# Mutational analysis of a minibinder against an SCP2 domain-containing protein

An exposed methionine, flanked by a phenylalanine and an arginine, marked the binding site on the target, an SCP2 domain-containing protein from Cannabaceae. A helical minibinder of 91 residues was modelled against this site. All structures and outcomes were computed rather than measured, with each mutation judged from the predicted interface.

Target sequence: MATSLQIKPETLFDLMKQHFETQEGKQLCNKVNLVFQLNLAPKKIGVDEISYIIDFKNRNVFKGKLEGEEKPDVTFSFKEDDFMRIALRKLNPQVAFMRGLVKVKGSLTAAQKFSPEIFPKFPVSKL

Starting binder sequence: SVEKEKDMQGIKDLIIAALNAPKPLSKDTSQQIIVRIFFFFKYYMPGSPFLKELLELYEKFEAAETKEEVKAGSKEFAKLMRRILAFLRSQ

Structure prediction before any mutation:
């Protein structure tokens, strides 16, 4: 049964932005201290992608890409459904990487910091 | 475990396909294969010395700017793939 509450990527990213203002979120940002770009494709990686920036350095999350000559440390590309399964802890990100569900561009060292801990656990009262 | 064996066979099949390719793989394709193998070892065999070798080769491709640099990386890629395949077959 599909849940009566559908969580969309924008909701997840808004919750991440709010989390960055908490003490735990600030500690996470200091630990990661990188800029990620996430490209979410509705059906196929590389087609009709929507981009999001997770900026752990400046504690910001937004829809879009970096401006000008700025580059993220690493870019991850997913089908939207696979990304949401990872964010909701229903798919292990290392398994997703090794099964080819995630495309990586940039620093592989930075890519290793992509883990379930970067996503907030969803309190029921905020959904 | 059954899942480890299935995942390992998937990596073996991937390496065999890469080594049998009729043309040299693109830089991007080689890097994505390296990523998949890297996370297989990180998940199942985190103490493997192949992790360092895979990372170094990935970064060599990332830094490559000329056709000659990519070609050198591709030669190293083929050698590493053969060594990893031999290791995985011995498991």
């Amino acid at each position: 049964m599909a849940t009566s509450l559908q969580i969309k990527p924008e909701t997840l990213f808004d919750l991440m932005k709010q989390h960055f203002e908490t003490q735990e979120g600030k500690q996470l940002c200091n630990k990661v201290n990188l800029v990620f770009q996430l490209n979410l494709a509705p059906k196929k990686i590389g087609v009709d992608e929507i981009s999001y920036i997770i900026d752990f350095k400046n504690r910001n999350v937004f829809k879009g890409k970096l401006e000008g000559e700025e580059k993220p440390d690493v870019t991850f590309s997913f089908k939207e459904d696979d990304f949401m399964r990872i964010a909701l802890r229903k798919l292990n990100p290392q398994v997703a990487f090794m099964r080819g569900l995630v495309k990586v561009k940039g620093s592989l060292t930075a890519a290793q910091k992509f883990s379930p801990e970067i996503f907030p656990k969803f309190p029921v009262s905020k959904l | 475990s059954v899942e480890k064996e299935k995942d390992m066979q998937g990596i073996k099949d991937l390496i065999i396909a890469a080594l049998n390719a009729p043309k040299p793989l693109s830089k991007d394709t080689s890097q994505q294969i390296i990523v998949r193998i890297f996370f297989f070892f990180k998940y199942y065999m985190p103490g493997s010395p192949f992790l360092k070798e895979l990372l170094e080769l990935y970064e060599k491709f990332e830094a490559a700017e000329t056709k000659e640099e990519v070609k050198a990386g591709s030669k190293e890629f083929a050698k590493l793939m053969r060594r990893i395949l031999a290791f995985l077959r011995s498991q």

In the starting model, binder helix 2 lay across the target helix bearing Met98, the strand around Val104 and the helix bearing Leu108, with further contacts from binder helices 1 and 3. Below, residues numbered 92 or higher belong to the target and all others to the binder. Each candidate was made from, and compared with, the best design so far, called the incumbent.

## 1. F39H

Binder Phe39, which lay against target Gln94, Phe97, Leu108 and Gln112, was replaced by histidine. In terms of predicted binding, F39H made the binder far inferior to the incumbent. The candidate could not be placed reliably on the target. A smaller, polar ring probably suited this largely nonpolar surface poorly.

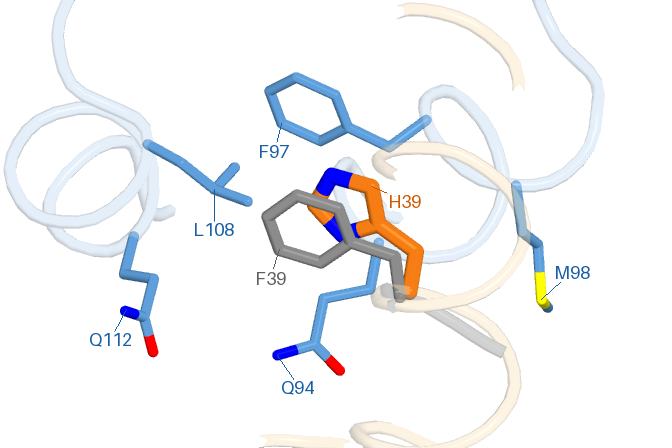
F39H overlaid on the incumbent's pose, with the old side chain in gray, the new one in orange and target Gln94, Phe97, Met98, Leu108 and Gln112 in blue. Throughout, dashed lines are the polar contacts of just the one model drawn; the text follows the consensus of the predictions, so the two can differ.

## 2. D28Y

Binder Asp28, salt-bridged to target Lys103, became tyrosine. The binder bearing D28Y was predicted to stick to the target far worse than the incumbent. It adopted a different pose, in which Tyr28 had no consistent partner. Either the lost negative charge or the added bulk may have been responsible.

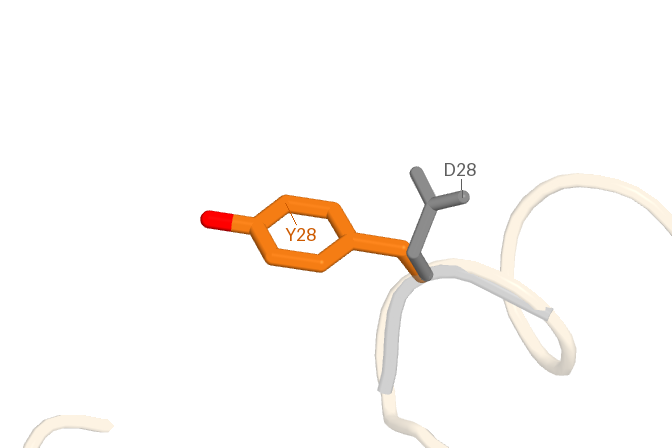
D28Y, with the earlier binder overlaid on the new pose and no target residue near enough to draw.

## 3. T29D/R36Q

Binder Thr29, which had no regular target contact, became aspartate. Arg36, which hydrogen-bonded to the backbone of target Met98 and rested against Met98 and Gly100, became glutamine. Engineered into the incumbent, T29D/R36Q greatly tightened predicted binding, and both mutations were carried forward.

Gln36 kept the arginine's contacts, while Asp29 did not engage the target. Binder Asp7 and Phe39 gained packing against Met98, and Asp28 lost its salt bridge to Lys103. Removing a positive charge near target Arg99 may have eased repulsion, and an aspartate near the start of helix 2 may have stabilized that helix, but neither mutation was tested alone.

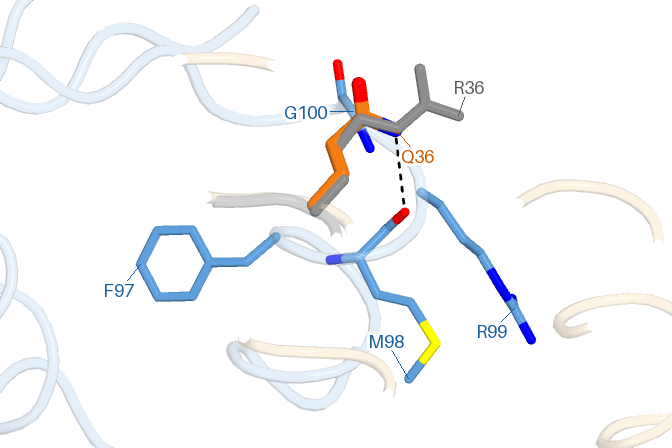
R36Q beside target Phe97, Met98, Arg99 and Gly100.

## 4. F39V/Y43L

Binder Phe39, which spanned the target surface from Gln94 and Met98 to Leu108 and Gln112, became valine, and Tyr43, which covered Gln94, Val95 and Met98, became leucine. For binding the target, the models rated F39V/Y43L far inferior to the incumbent. No dependable pose emerged. The smaller side chains presumably could not cover the area that the aromatic rings had.

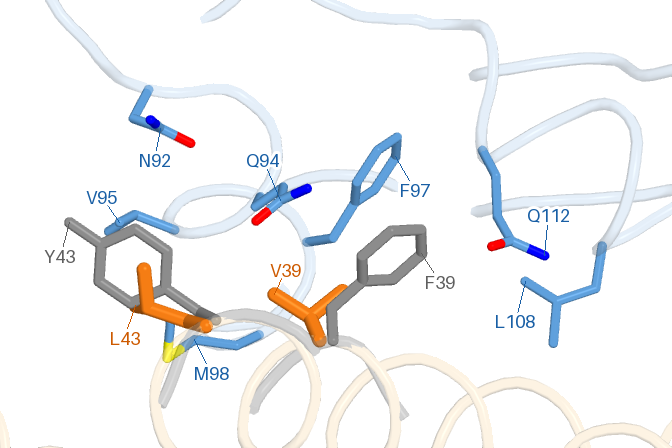
F39V/Y43L overlaid on the incumbent's pose, near target Gln94, Val95, Phe97, Met98, Leu108 and Gln112.

## 5. Q32E/V35N

Binder Gln32, hydrogen-bonded to the backbone of target Val104, became glutamate, and Val35, packed against the same residue, became asparagine. The binder bearing Q32E/V35N was expected to hold the target far less well than the incumbent.

Glu32 lay against Lys103 without the backbone bond, and Asn35 only grazed Val104 and Leu108. Binder Gln36 moved its backbone bond from Met98 to Gly100, and Asp28 paired with Lys105. Both mutations could have contributed, since a charged glutamate side chain cannot donate a hydrogen bond and asparagine is a poor partner for nonpolar residues.

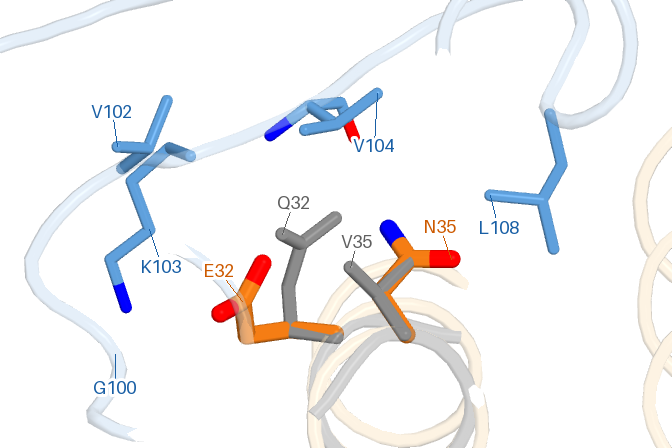
Q32E/V35N beside target Gly100, Val102, Lys103, Val104 and Leu108.

## 6. D7L

Asp7 in binder helix 1, which touched target Met98 and formed a salt bridge with Arg99, became leucine. Introduced into the incumbent, D7L greatly loosened modelled binding. The placement of the binder became uncertain. Leucine is similar in shape but nonpolar, which suggested that Arg99 needed a charged or polar partner.

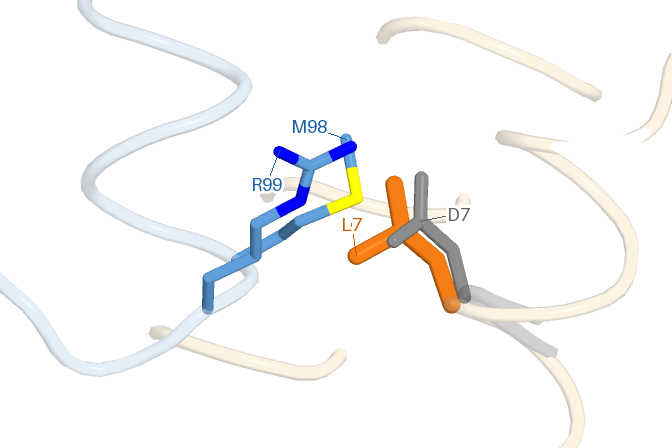
D7L overlaid on the incumbent's pose, near target Met98 and Arg99.

## 7. K12Q/D29T

Binder Lys12 became glutamine and Asp29 reverted to threonine; neither had been in steady contact with the target. In terms of computed binding, K12Q/D29T left the binder far inferior to the incumbent. No reliable pose was found, and direct contacts did not explain the loss. An indirect role for Asp29 was plausible, but could not be separated from that of Lys12.

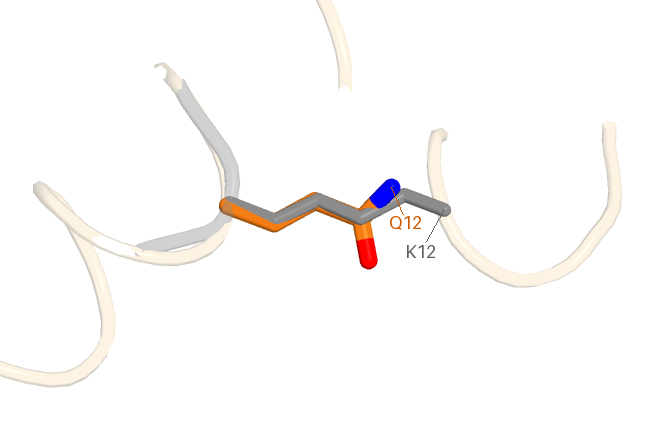
K12Q overlaid on the incumbent's pose, with no target residue in drawing range.

## 8. Q32G/Y58V

Binder Gln32, bonded to the backbone of target Val104, became glycine. Tyr58 in helix 3, which hydrogen-bonded to the Gly106 backbone and leaned on Leu108, became valine. The binder bearing Q32G/Y58V was predicted to stick far more weakly than the incumbent. It had no well-defined position on the target. Glycine may have weakened helix 2 besides removing a hydrogen bond, and valine may have been too short for its place.

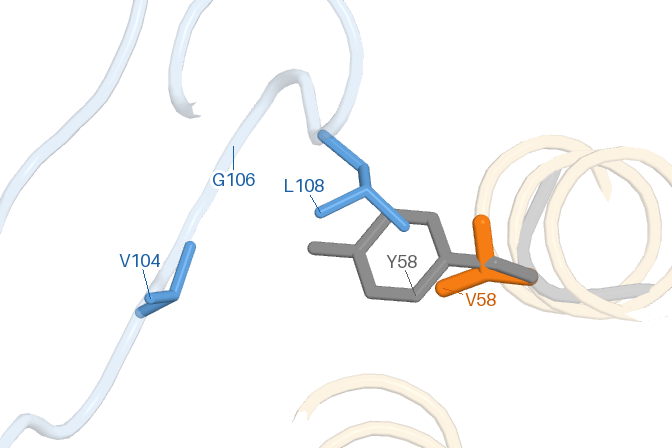
Y58V overlaid on the incumbent's pose, near target Val104, Gly106 and Leu108.

## 9. D7Q/Y44Q

Glutamine replaced both binder Asp7, which contacted target Met98 and Arg99, and Tyr44, which lay against Met98. Built into the incumbent, D7Q/Y44Q sharply weakened predicted binding. The pose shifted, and neither glutamine engaged the target consistently. Binder Gln36 lost its bond to the Met98 backbone, and Phe39 came away from Gln94 and Met98. Removing a salt bridge and an aromatic contact together probably loosened the hold on this target helix.

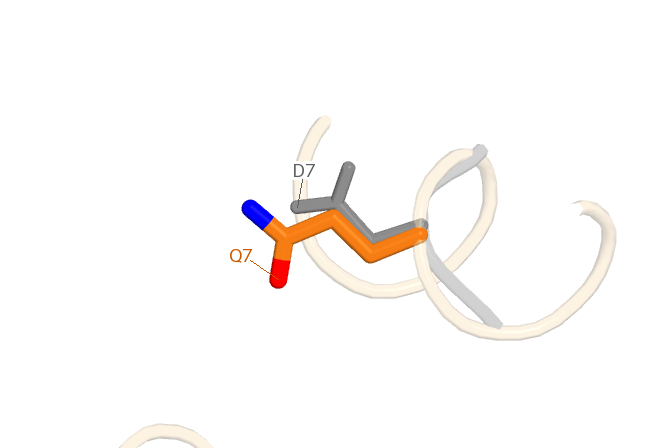
D7Q, with the earlier binder overlaid on the new pose and no target residue close enough to show.

## 10. D7W/Q36N

Binder Asp7, the partner of target Arg99, became tryptophan, and Gln36, which bonded to the Met98 backbone and touched Met98 and Gly100, became asparagine. In modelled binding, D7W/Q36N made the binder far inferior to the incumbent. Trp7 lay against Met98 and Arg99 with no salt bridge, and Asn36 kept only its packing against Met98. The shorter amide apparently could not reach the backbone, though either lost interaction could have accounted for the result.

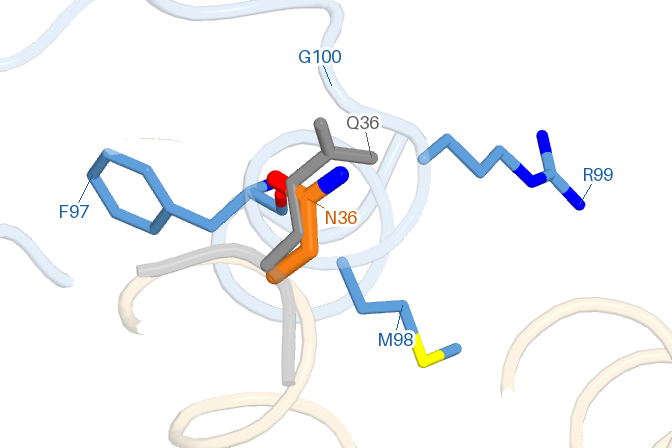
Q36N beside target Phe97, Met98, Arg99 and Gly100.

## 11. Y58I

Binder Tyr58, which bonded to the backbone of target Gly106 and touched Leu108, became isoleucine. The binder bearing Y58I was predicted to stick better than the incumbent, and replaced it.

Ile58 gave up the hydrogen bond but stayed against Leu108. Elsewhere, binder Asp28 gained a salt bridge with Lys105, and Gln32 gained a bond to the Val102 backbone. A more compact nonpolar side chain may have let the binder settle against the target strand. The result also suggested that losing the tyrosine's hydrogen bond did not by itself explain candidate 8.

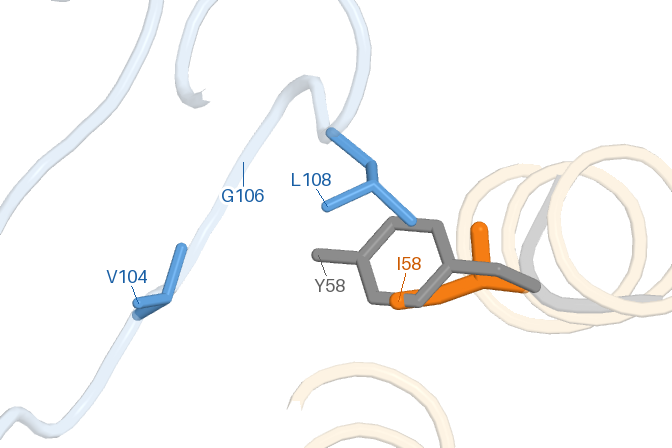
Y58I beside target Val104, Gly106 and Leu108.

## 12. E69Q

Glu69 in binder helix 4, which had no persistent target contact, became glutamine. Engineered into the incumbent, E69Q roughly preserved predicted binding, and it was not carried forward. Gln69 also stayed clear of the target, so this charge appeared to matter little.

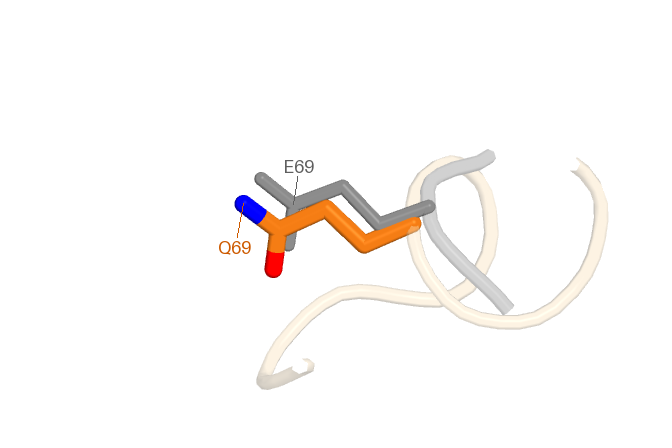
E69Q, with no target residue near enough to draw.

## 13. Q32Y

Binder Gln32, now hydrogen-bonded to the backbone of target Val102 and Val104, became tyrosine. In terms of expected binding, Q32Y made the binder far inferior to the incumbent. Tyr32 instead lay against Gly100 and bonded to its backbone, while binder Gln36 lost its bond to Met98. The glutamine amide, able both to donate and to accept hydrogen bonds, probably matched the strand edge in a way that the bulky ring could not.

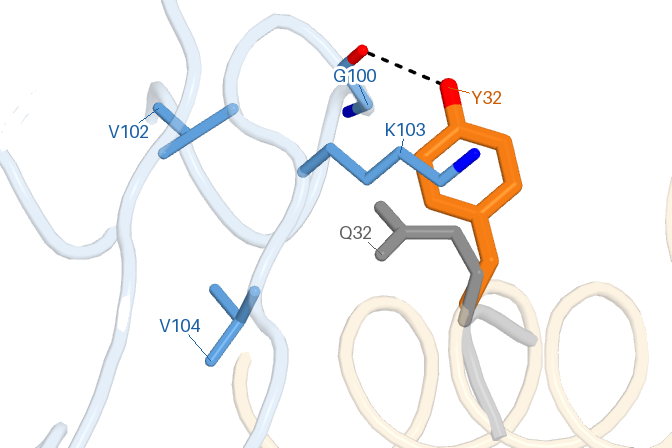
Q32Y beside target Gly100, Val102, Lys103 and Val104.

## 14. F39H/F40N

Binder Phe39, seated among target Gln94, Phe97, Met98, Leu108 and Gln112, became histidine, and Phe40, which touched Met98, became asparagine. The binder bearing F39H/F40N was computed to stick far worse than the incumbent. The models gave no trustworthy pose. F39H alone had done similar damage to the starting design, so the effect of F40N remained unknown.

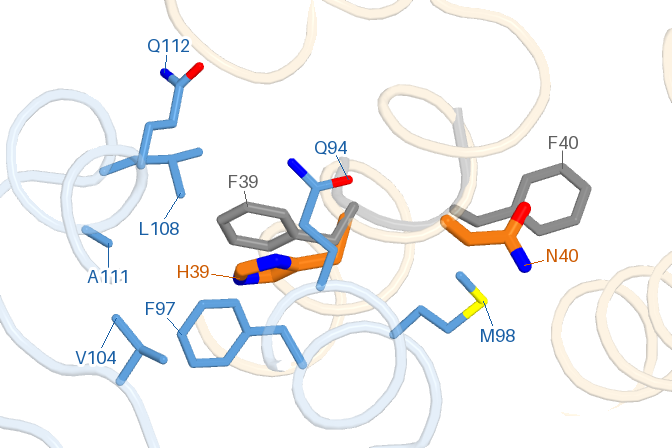
F39H/F40N overlaid on the incumbent's pose, near target Gln94, Phe97, Met98, Leu108 and Gln112.

## 15. Y44V

Binder Tyr44, whose only target partner was Met98, became valine. Placed in the incumbent, Y44V greatly loosened predicted binding. Val44 still touched Met98, so the contacts alone did not explain the loss. Methionine packs favorably against aromatic rings, and valine may have offered too little surface in exchange.

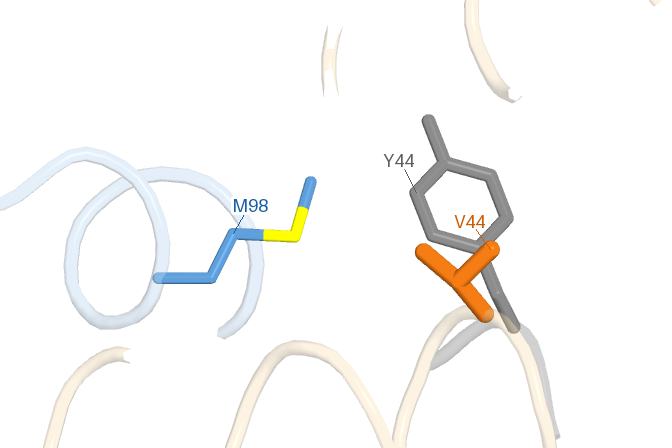
Y44V beside target Met98.

## 16. F39M

Binder Phe39, which bridged the target helices bearing Met98 and Leu108, became methionine. In terms of predicted binding, F39M made the binder far inferior to the incumbent. Met39 retained contact with Phe97 and Met98 but lost Gln94, Leu108 and Gln112. Nonpolar character alone therefore seemed insufficient, and the results with histidine, valine and methionine were all consistent with a need for a broad, nonpolar ring.

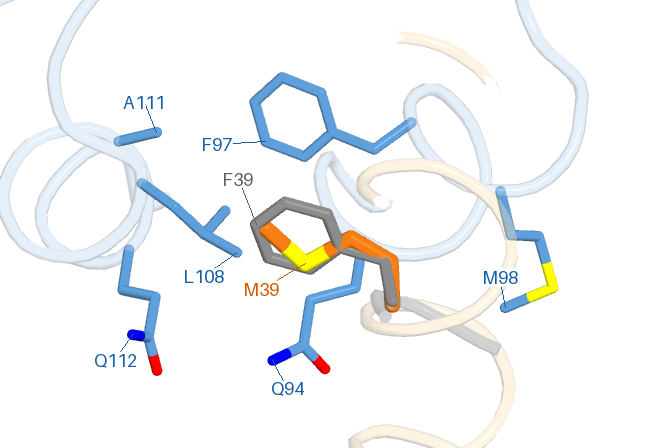
F39M beside target Gln94, Phe97, Met98, Leu108, Ala111 and Gln112.

## 17. D7N/F38S

Binder Asp7, which touched target Met98 and paired with Arg99, became asparagine, and Phe38, which covered Leu108 and Gln112, became serine. The binder bearing D7N/F38S was predicted to stick less well than the incumbent.

Asn7 stayed against Met98 and replaced the salt bridge to Arg99 with a hydrogen bond. Ser38 only brushed Leu108, binder Phe39 lost contact with Leu108, and Lys42 lost its hydrogen bond to Gln112. The surviving polar link to Arg99 may explain why this decline was milder than in the other candidates altered at position 7, although the two mutations were not separated.

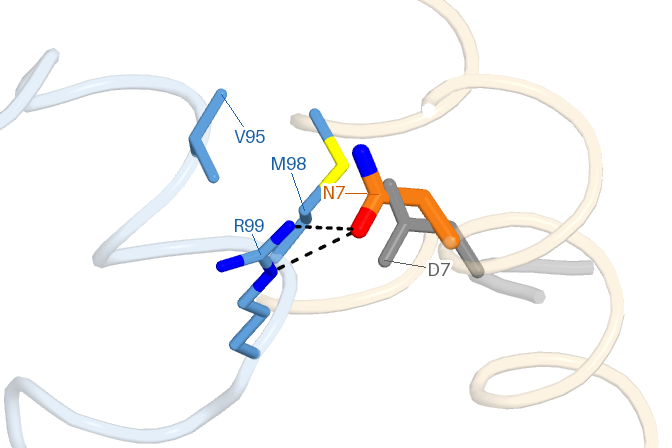
D7N beside target Val95, Met98 and Arg99.

## 18. G73L

Gly73 in binder helix 4, which made no regular contact with the target, became leucine. Engineered into the incumbent, G73L tightened predicted binding and was retained. Leu73 did not engage the target either, so the contacts offered no explanation. Leucine favors helices more than glycine does and may have stabilized the binder's own fold.

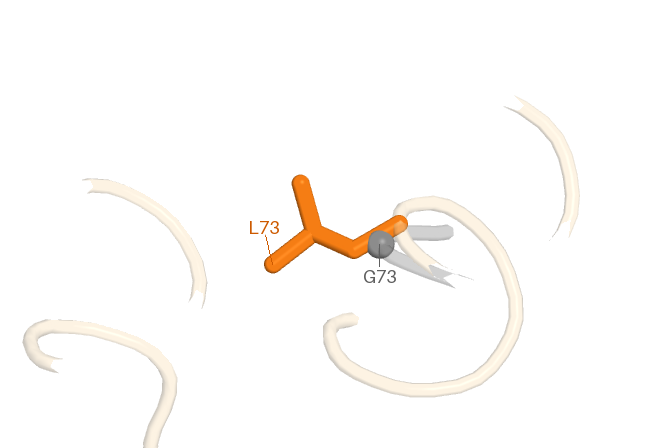
G73L, with no target residue in drawing range.

## The final design and the preferences of the site

The best design overall was candidate 18, which carried T29D/R36Q/Y58I/G73L. It was predicted to bind far better than the starting design, and its interface was modelled with confidence.

Final binder sequence: SVEKEKDMQGIKDLIIAALNAPKPLSKDDSQQIIVQIFFFFKYYMPGSPFLKELLELIEKFEAAETKEEVKALSKEFAKLMRRILAFLRSQ

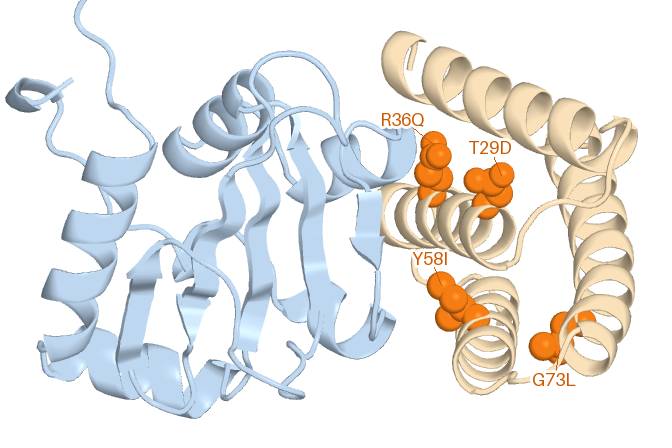
The final complex, with the target in pale blue, the binder in pale orange and the side chains that differ from the start as orange spheres.

The predictions favored an aromatic center on binder helix 2, with Phe39 bridging the target helices and Phe40, Tyr43 and Tyr44 gathered around target Met98. Single mutations supported this most directly at positions 39 and 44. Beside this center, nonpolar Val35 met target Val104, while Phe38, Leu55 and Ile58 covered target Leu108, with isoleucine preferred to tyrosine at position 58.

Around the nonpolar patch, the models favored glutamines at binder positions 32 and 36 to bond with the target backbone, and aspartate at position 7 to pair with target Arg99. In the final model, binder Glu3 also paired with Arg99, Asp28 paired with Lys105, and Lys42 hydrogen-bonded to Gln112. Away from the interface, leucine was preferred to glycine at position 73.

The predictions argued against smaller or more polar replacements for the aromatic residues of helix 2, against removing the negative charge at position 7, and against tyrosine at position 28 or 32.